Designing a minibinder for a DUF3168 domain-containing protein

Our target was a DUF3168 domain-containing protein, with this sequence: MIDVENEVFDITSNKVREQYPKVYMTGEYVKSPPSFPCVSILEVDNQIYRNTRTSGSIENHSQVLYEVNVYSNRKTGKKSEAKNILSIIDKEMEKLGFTRVMASPVPNEQDATIYRMVARYRAVVSKEKVIYRR

The starting binder had this sequence: SLSARERRLAREFERLGEEFFETVGPRAADPDPEVQAKVDEAFDLWDRIYDAFEAAERVIENGEPLSQVMTPEKLRELERMKRRLERLIEELAQ

Predicted complex (target, then binder):
């Protein structure tokens, strides 16, 4: 089974860096961006689906939810920068088979110089016939 | 409801967005001060036009008259800003 997390990170980071070579990108939780623009891409939920079918076959599915945060503190055009970076990621996530389930700015009342967007992406991964099922 | 003029401008802006991000985005890292000044202006214009359409969407959702935010003067301003943005995109594409 291909490591989805590494594939997601590698593909998105490569594409973002083509236009934003100084972007800080991480697959880890970020309390405070160390530099800007900043992107965090991390798995925030991995639920084994309860069987919604009652057939005799065992069906194991995982719903994988990714959260992407984009931060910009550009003096002018911070919304343009954040939206551009997110549009790059959005296209790559779609190619990887994810569906975007939300995208929204997140208010930062404490520091108006920072513009933040959050998006969440979901995919269903079948683990049926994975050799690790013993 | 949106007038024909407003709908045309909105569609043109959406189409322009793809060109804007493909052309201006890659120049954001260019160290040339002249290029950076154009990128700054282009990003600022994009944000201001986008904000105007967000304000229009809120007015429509609230059931208020669109003329509150889309006066003839405002539409002329948006069209001028769009033309300036188009010129910046052309210059940055060279």
């Amino acid at each position: 089974m291909i490591d989805v997390e590494n594939e997601v990170f590698d593909i998105t980071s490569n594409k973002v860096r083509e236009q934003y070579p100084k972007v800080y990108m991480t697959g880890e939780y970020v309390k405070s961006p160390p530099s800007f623009p900043c992107v965090s891409i991390l798995e925030v939920d991995n639920q084994i689906y309860r069987n919604t079918r009652t057939s005799g076959s065992i069906e194991n599915h995982s719903q994988v939810l990714y959260e992407v945060n984009v931060y910009s503190n550009r003096k002018t055009g911070k919304k343009s920068e954040a939206k551009n970076i997110l549009s790059i990621i959005d296209k790559e996530m779609e190619k990887l088979g994810f569906t975007r389930v939300m995208a929204s700015p997140v208010p930062n009342e404490q520091d108006a110089t920072i513009y933040r967007m959050v998006a969440r992406y979901r995919a269903v991964v079948s683990k049926e016939k994975v050799i690790y099922r013993r | 409801s949106l007038s024909a003029r407003e709908r045309r401008l909105a569609r043109e802006f959406e189409r322009l967005g793809e060109e804007f991000f493909e052309t201006v985005g890659p120049r954001a890292a260019d160290p040339d001060p002249e290029v950076q000044a154009k990128v700054d202006e282009a990003f600022d214009l994009w944000d201001r036009i986008y904000d105007a359409f967000e304000a229009a969407e809120r007015v429509i959702e609230n059931g208020e008259p669109l003329s509150q935010v889309m006066t003839p003067e405002k539409l002329r301003e948006l069209e001028r800003m769009k033309r300036r943005l188009e010129r910046l995109i052309e210059e940055l594409a060279q």

Every structure and outcome here was computed, so better and worse refer to predictions, not measured affinities.

Step 1. We began with D47P, in the binder's second helix, and it was predicted to diminish binding. The aspartate had rested against target G77 and K79, hydrogen-bonding to the backbone of K78, K79 and S80 and to the S80 side chain. With proline, no reliable bound arrangement emerged. Proline cannot supply those bonds and tends to distort a helix, and either effect could have been responsible. The starting design stayed.

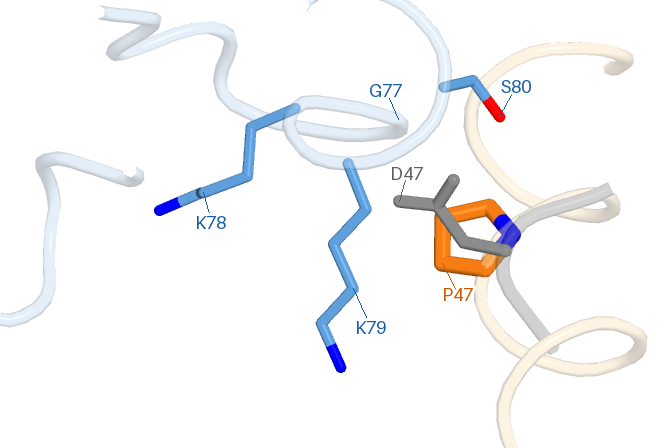
D47P overlaid on the earlier design's pose, with the old side chain gray, the new one orange, and target G77, K78, K79 and S80 blue. Only one of the repeated predictions is pictured each time, with dashes for its possible hydrogen bonds; some don't hold up in repeat predictions, and the text doesn't count them.

Step 2. Next came G17E, in the first helix, which gave a large boost to predicted binding. Neither the glycine nor the glutamate made a lasting contact with the target, but further along the helix, binder E22 gained a salt bridge to target K91. So the effect looked indirect. Glutamate suits a helix much better than flexible glycine, and it may have steadied this stretch of the binder. G17E was carried forward.

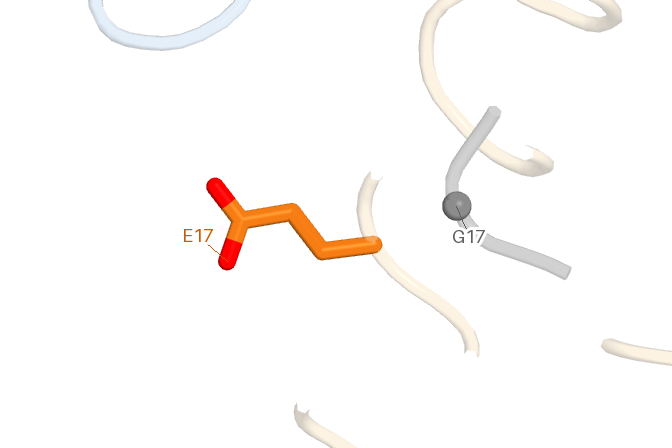
G17E, with no target residue near enough to be drawn.

Step 3. F21T, also in the first helix, was predicted to diminish binding sharply. The phenylalanine had lain against S80, K83 and N84 on a target helix, whereas the threonine variant could not be placed with confidence. Threonine is short, partly polar and branched next to the backbone, so it probably covered that surface poorly and made the binder's helix less stable. The mutation was dropped.

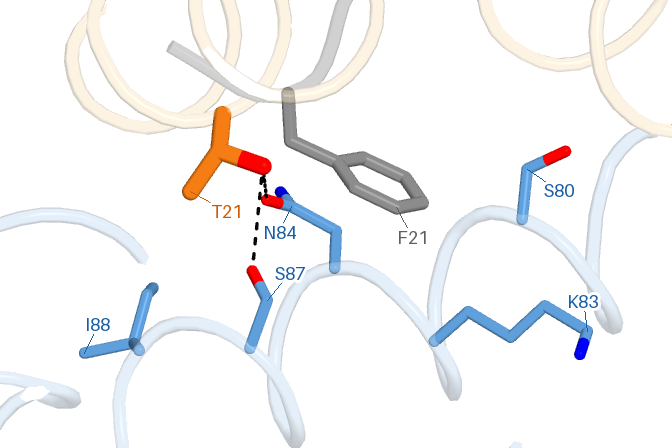
F21T beside target S80, K83, N84, S87 and I88.

Step 4. With F43Y, in the second helix, predicted binding was greatly diminished. The phenylalanine had nestled against target R74, S80 and E81, with a backbone hydrogen bond to S80. Tyrosine kept all of that, touched target G77 and added a hydrogen bond to target Y20. These contacts did not explain the loss, although confining a hydroxyl can cost more in lost hydration than a new bond repays. F43 stayed.

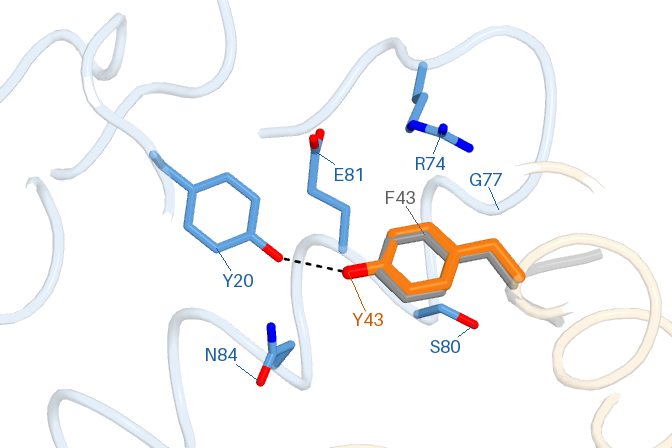
F43Y among target Y20, R74, G77, S80, E81 and N84.

Step 5. Back in the first helix, E22Y strongly diminished the modelled binding. The glutamate had formed a salt bridge with target K91, and the tyrosine variant had no convincing bound position. A bulky, neutral ring cannot pair with a lysine's charge as a carboxylate does, which suggested that the charge mattered here. The best design so far kept E22.

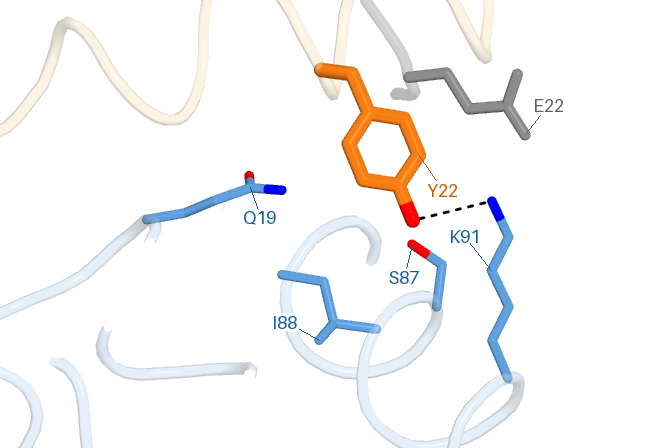
E22Y near target Q19, S87, I88 and K91.

Step 6. F21V was predicted to diminish binding by a wide margin. Where phenylalanine had covered target S80, K83 and N84, valine yielded no dependable complex. Valine is shaped like threonine but wholly nonpolar, so hydrophobicity alone was apparently not enough. Their shared short reach and branching near the backbone were the likelier problems, and valine was set aside too.

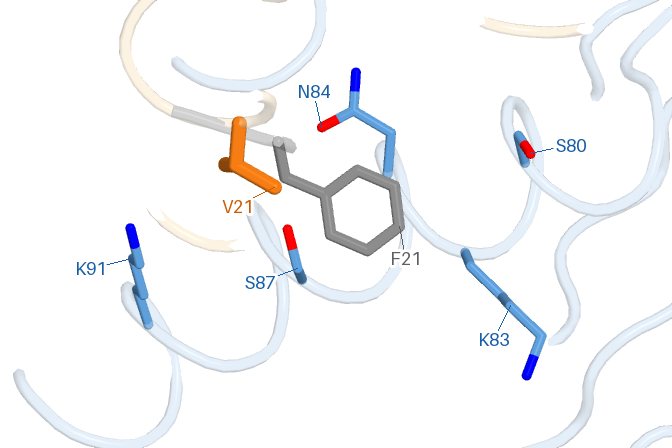
F21V with target S80, K83, N84, S87 and K91.

Step 7. In the second helix, D51W left predicted binding much diminished. The aspartate had leaned on target K79 and formed a salt bridge with it. With tryptophan, the binder's placement became uncertain. Trading a small acid for a large neutral ring removed a partner for that lysine and may also have crowded it. D51 was retained.

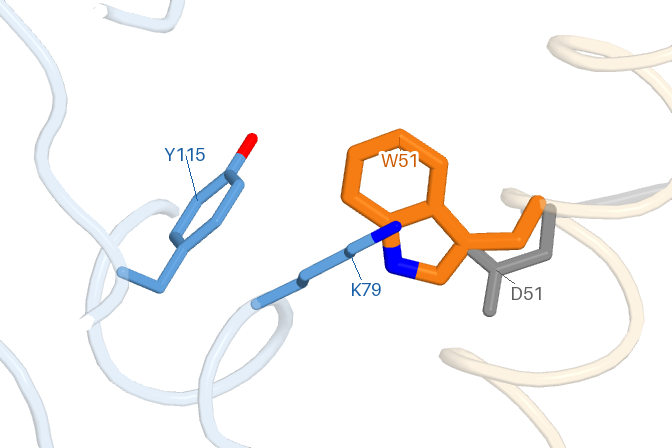
D51W overlaid on the earlier design's pose, with target K79 and Y115.

Step 8. Then came F21W, and computed binding was heavily diminished. Tryptophan touched the same target residues as phenylalanine, S80, K83 and N84, but contacts changed along the binder's second helix. Binder Y50 gained a hydrogen bond to target K83 and lost its contact with K79. Binder D47 lost a hydrogen bond to the target's G77 backbone, and binder E54 lost its salt bridge to K79. The larger ring may have nudged the whole interface out of alignment. It was not kept.

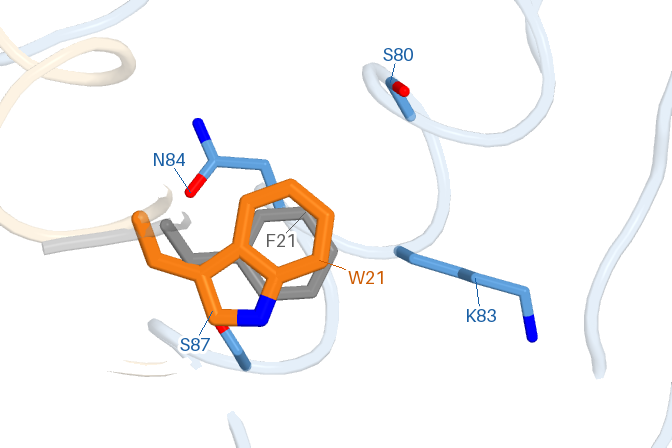
F21W against target S80, K83, N84 and S87.

Step 9. F43E was predicted to diminish binding severely. The ring that had sat against target R74, S80 and E81 was gone, and no trustworthy complex remained. You might expect glutamate to pair with R74, but it would also be near the acidic E81 and would offer much less nonpolar surface. That probably made it a poor substitute, and the best design so far was unchanged.

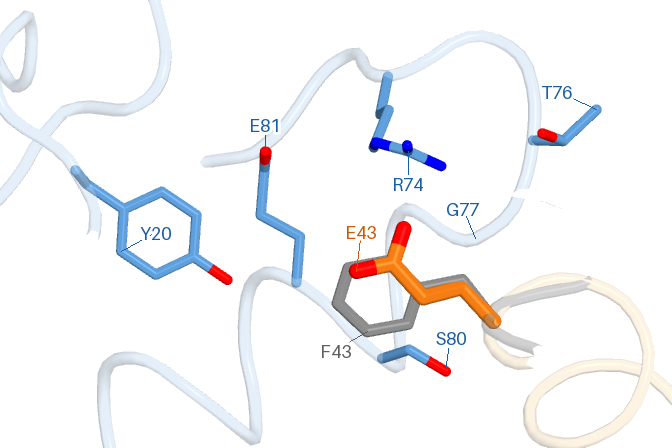
F43E overlaid on the earlier design's pose, among target Y20, R74, T76, G77, S80 and E81.

Step 10. Two mutations came together, G25Q in the first helix and Y50S in the second, and the pair greatly diminished predicted binding. The glycine had only grazed target Q19 and N84, while the tyrosine had lain against target K79 and K83. The double mutant could not be positioned reliably. Glutamine may have needed room that was unavailable, or the tyrosine's packing may have been missed. This step could not separate the two, and the pair was discarded.

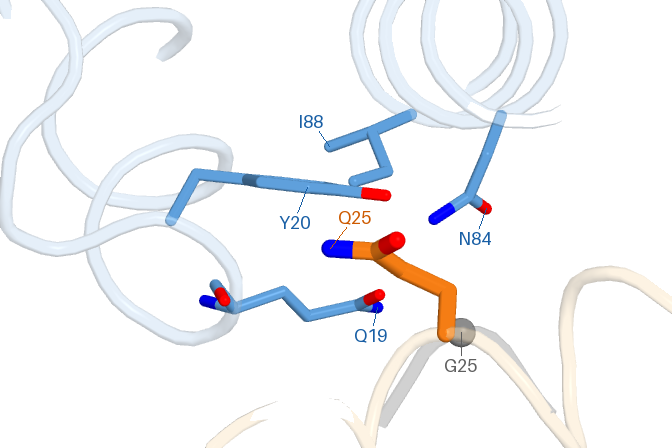
G25Q overlaid on the earlier design's pose, near target Q19, Y20, N84 and I88.

Step 11. A29S, in the loop between those helices, was combined with Y50S, and together they were predicted to boost binding. Binder S29 kept the alanine's contact with target P21 and added a hydrogen bond to the backbone of target Q19. Binder S50 traded the tyrosine's packing against target K79 and K83 for a hydrogen bond to K79. Meanwhile, binder D47 lost its bond to the target's G77 backbone, and binder D51 no longer packed against K79. Either small hydroxyl could have helped by finding a polar partner, so neither earned sole credit. Both mutations joined G17E in the best design so far.

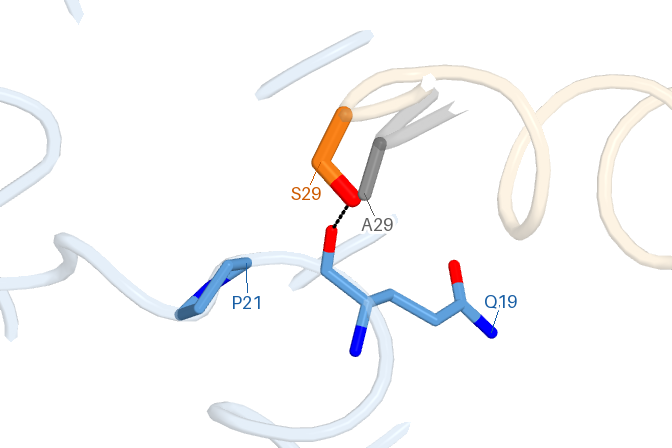
A29S beside target Q19 and P21.

Step 12. On that background, F21L boosted the modelled binding. Of the phenylalanine's contacts with target S80, K83 and N84, leucine retained only N84. Binder E17, however, gained a salt bridge to target K83, while binder D47 stopped packing against S80. Leucine is nonpolar, comfortable in a helix, longer than valine or threonine and much smaller than tryptophan. It may therefore have reached the target while leaving K83 room to meet E17. F21L was carried forward.

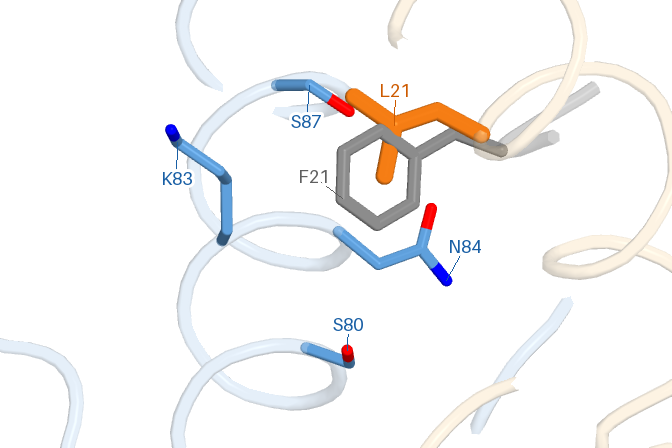
F21L alongside target S80, K83, N84 and S87.

Step 13. At the end of the first helix, A28Q was predicted to diminish binding. Both alanine and glutamine touched target Y20, and the differences lay with their neighbours. Binder P26 lost its contact with target Q19. Binder S29 came to rest against Q19, but gave up its hydrogen bond to that residue's backbone and its contact with target P21. The longer side chain seemed to disturb the fit around the loop, and alanine stayed.

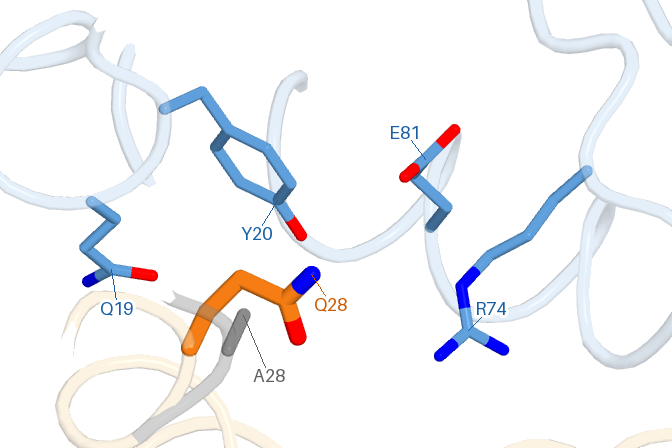
A28Q near target Q19, Y20, R74 and E81.

Step 14. D44Q, in the second helix, markedly diminished computed binding. The aspartate had sat against target T76, whereas glutamine only brushed T76 and G77. A short side chain may have fitted this target loop better, and its negative charge may have suited a stretch rich in lysine and arginine. The small change in contacts did not fully explain so large a loss. D44 remained.

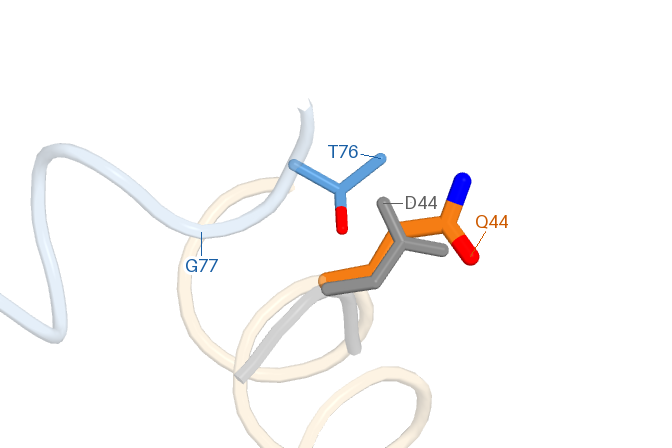
D44Q next to target T76 and G77.

Step 15. With F20Y, in the binder's first helix, predicted binding was diminished. The phenylalanine had rested on target S80, and tyrosine preserved that contact while adding a hydrogen bond to the same serine. The contacts alone gave no reason for the decline. As at binder position 43, the hydroxyl may have given up more in hydration than it recovered. The binder kept F20.

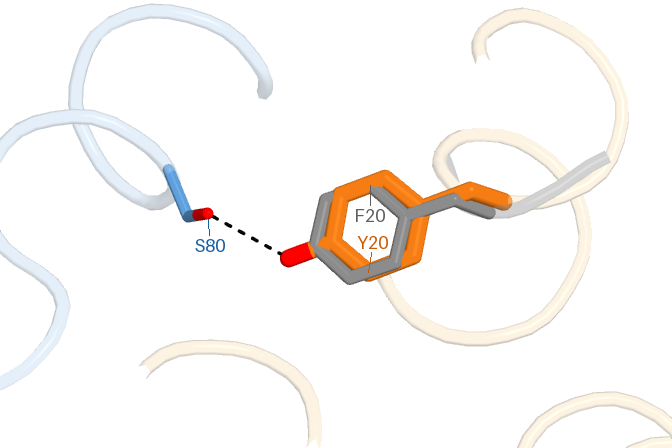
Binder mutation F20Y beside target S80.

Step 16. F43W and D47Y, made together in the second helix, were predicted to diminish binding drastically. F43 had fitted against target R74, S80 and E81. In the best design so far, D47 hydrogen-bonded to the target backbone from G77 through S80, as well as to the S80 side chain. With both enlarged, no credible bound arrangement was found. Tyrosine could hardly reproduce a carboxylate's network, and tryptophan may have been too bulky, but their effects could not be told apart. Neither was kept.

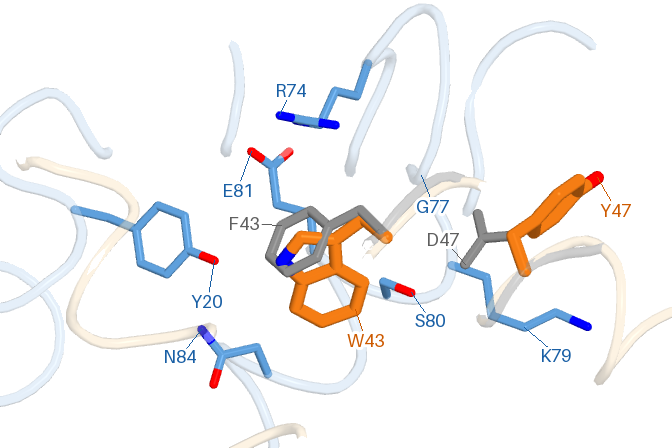
F43W and D47Y overlaid on the earlier design's pose, with target Y20, R74, G77, K79, S80, E81 and N84.

Step 17. Another second-helix pair, F43I and E54D, left modelled binding far diminished. Before the change, F43 had pressed against target R74, S80 and E81, and E54 had formed a salt bridge with target K79. Afterwards, the binder had no well-defined position on the target. Isoleucine lacks the ring's flat face, and aspartate keeps the charge but shortens its reach. Either could have contributed, and both were dropped.

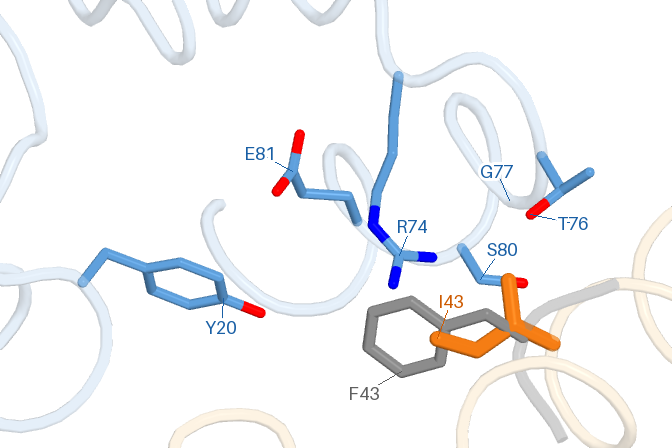
F43I among target Y20, R74, T76, G77, S80 and E81.

Step 18. F43T, on its own, was predicted to diminish binding steeply. Without the ring against target R74, S80 and E81, the complex could not be modelled with confidence. Small, polar threonine probably left that space poorly filled. Taken with tyrosine and glutamate, it suggested a site suited to phenylalanine's particular size and nonpolar character. The best design so far stood.

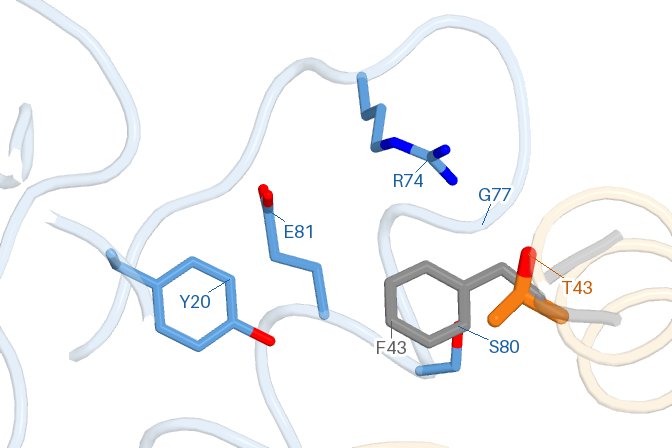
F43T with target Y20, R74, G77, S80 and E81.

The best design overall was the one from step 12, carrying G17E, F21L, A29S and Y50S. Together, these mutations were predicted to boost binding greatly over the start, and the interface was modelled with confidence.

Its sequence was: SLSARERRLAREFERLEEEFLETVGPRASDPDPEVQAKVDEAFDLWDRISDAFEAAERVIENGEPLSQVMTPEKLRELERMKRRLERLIEELAQ

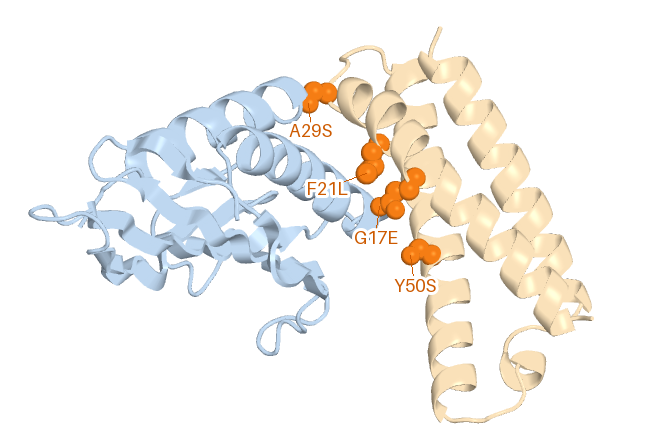
The whole final complex, with the target pale blue, the binder pale orange and the side chains that differ from the start shown as orange spheres.

So what did this target want from a binder? On the binder's second helix, the predictions favored phenylalanine at 43, against target R74, S80 and E81, and aspartate at 47, bonded to the target backbone from G77 to S80. Between them, they favored aspartate at 44, against target T76. Around this centre, acidic binder residues met the target's positive charges: E17 with K83, E22 with K91, D40 with R74, and both D51 and E54 with K79. Of these, D40 was never varied, and E54 changed only as part of a pair.

On the binder's first helix, the predictions favored glutamate over glycine at 17, phenylalanine at 20, a medium-sized, nonpolar leucine at 21 and a small alanine at 28. Serines at loop position 29 and second-helix position 50 were favored together, hydrogen-bonding to target Q19 and K79 respectively.

The predictions argued against proline at binder position 47, aromatic rings in place of the acids at 22 and 51, glutamine at 28 or 44, and either short, branched side chains or tryptophan at 21. Every variant that replaced F43 was predicted to bind far worse. Even tyrosine was disfavored, both there and at binder position 20, so an extra hydrogen bond was not in itself a reason to give up a well-fitting phenylalanine.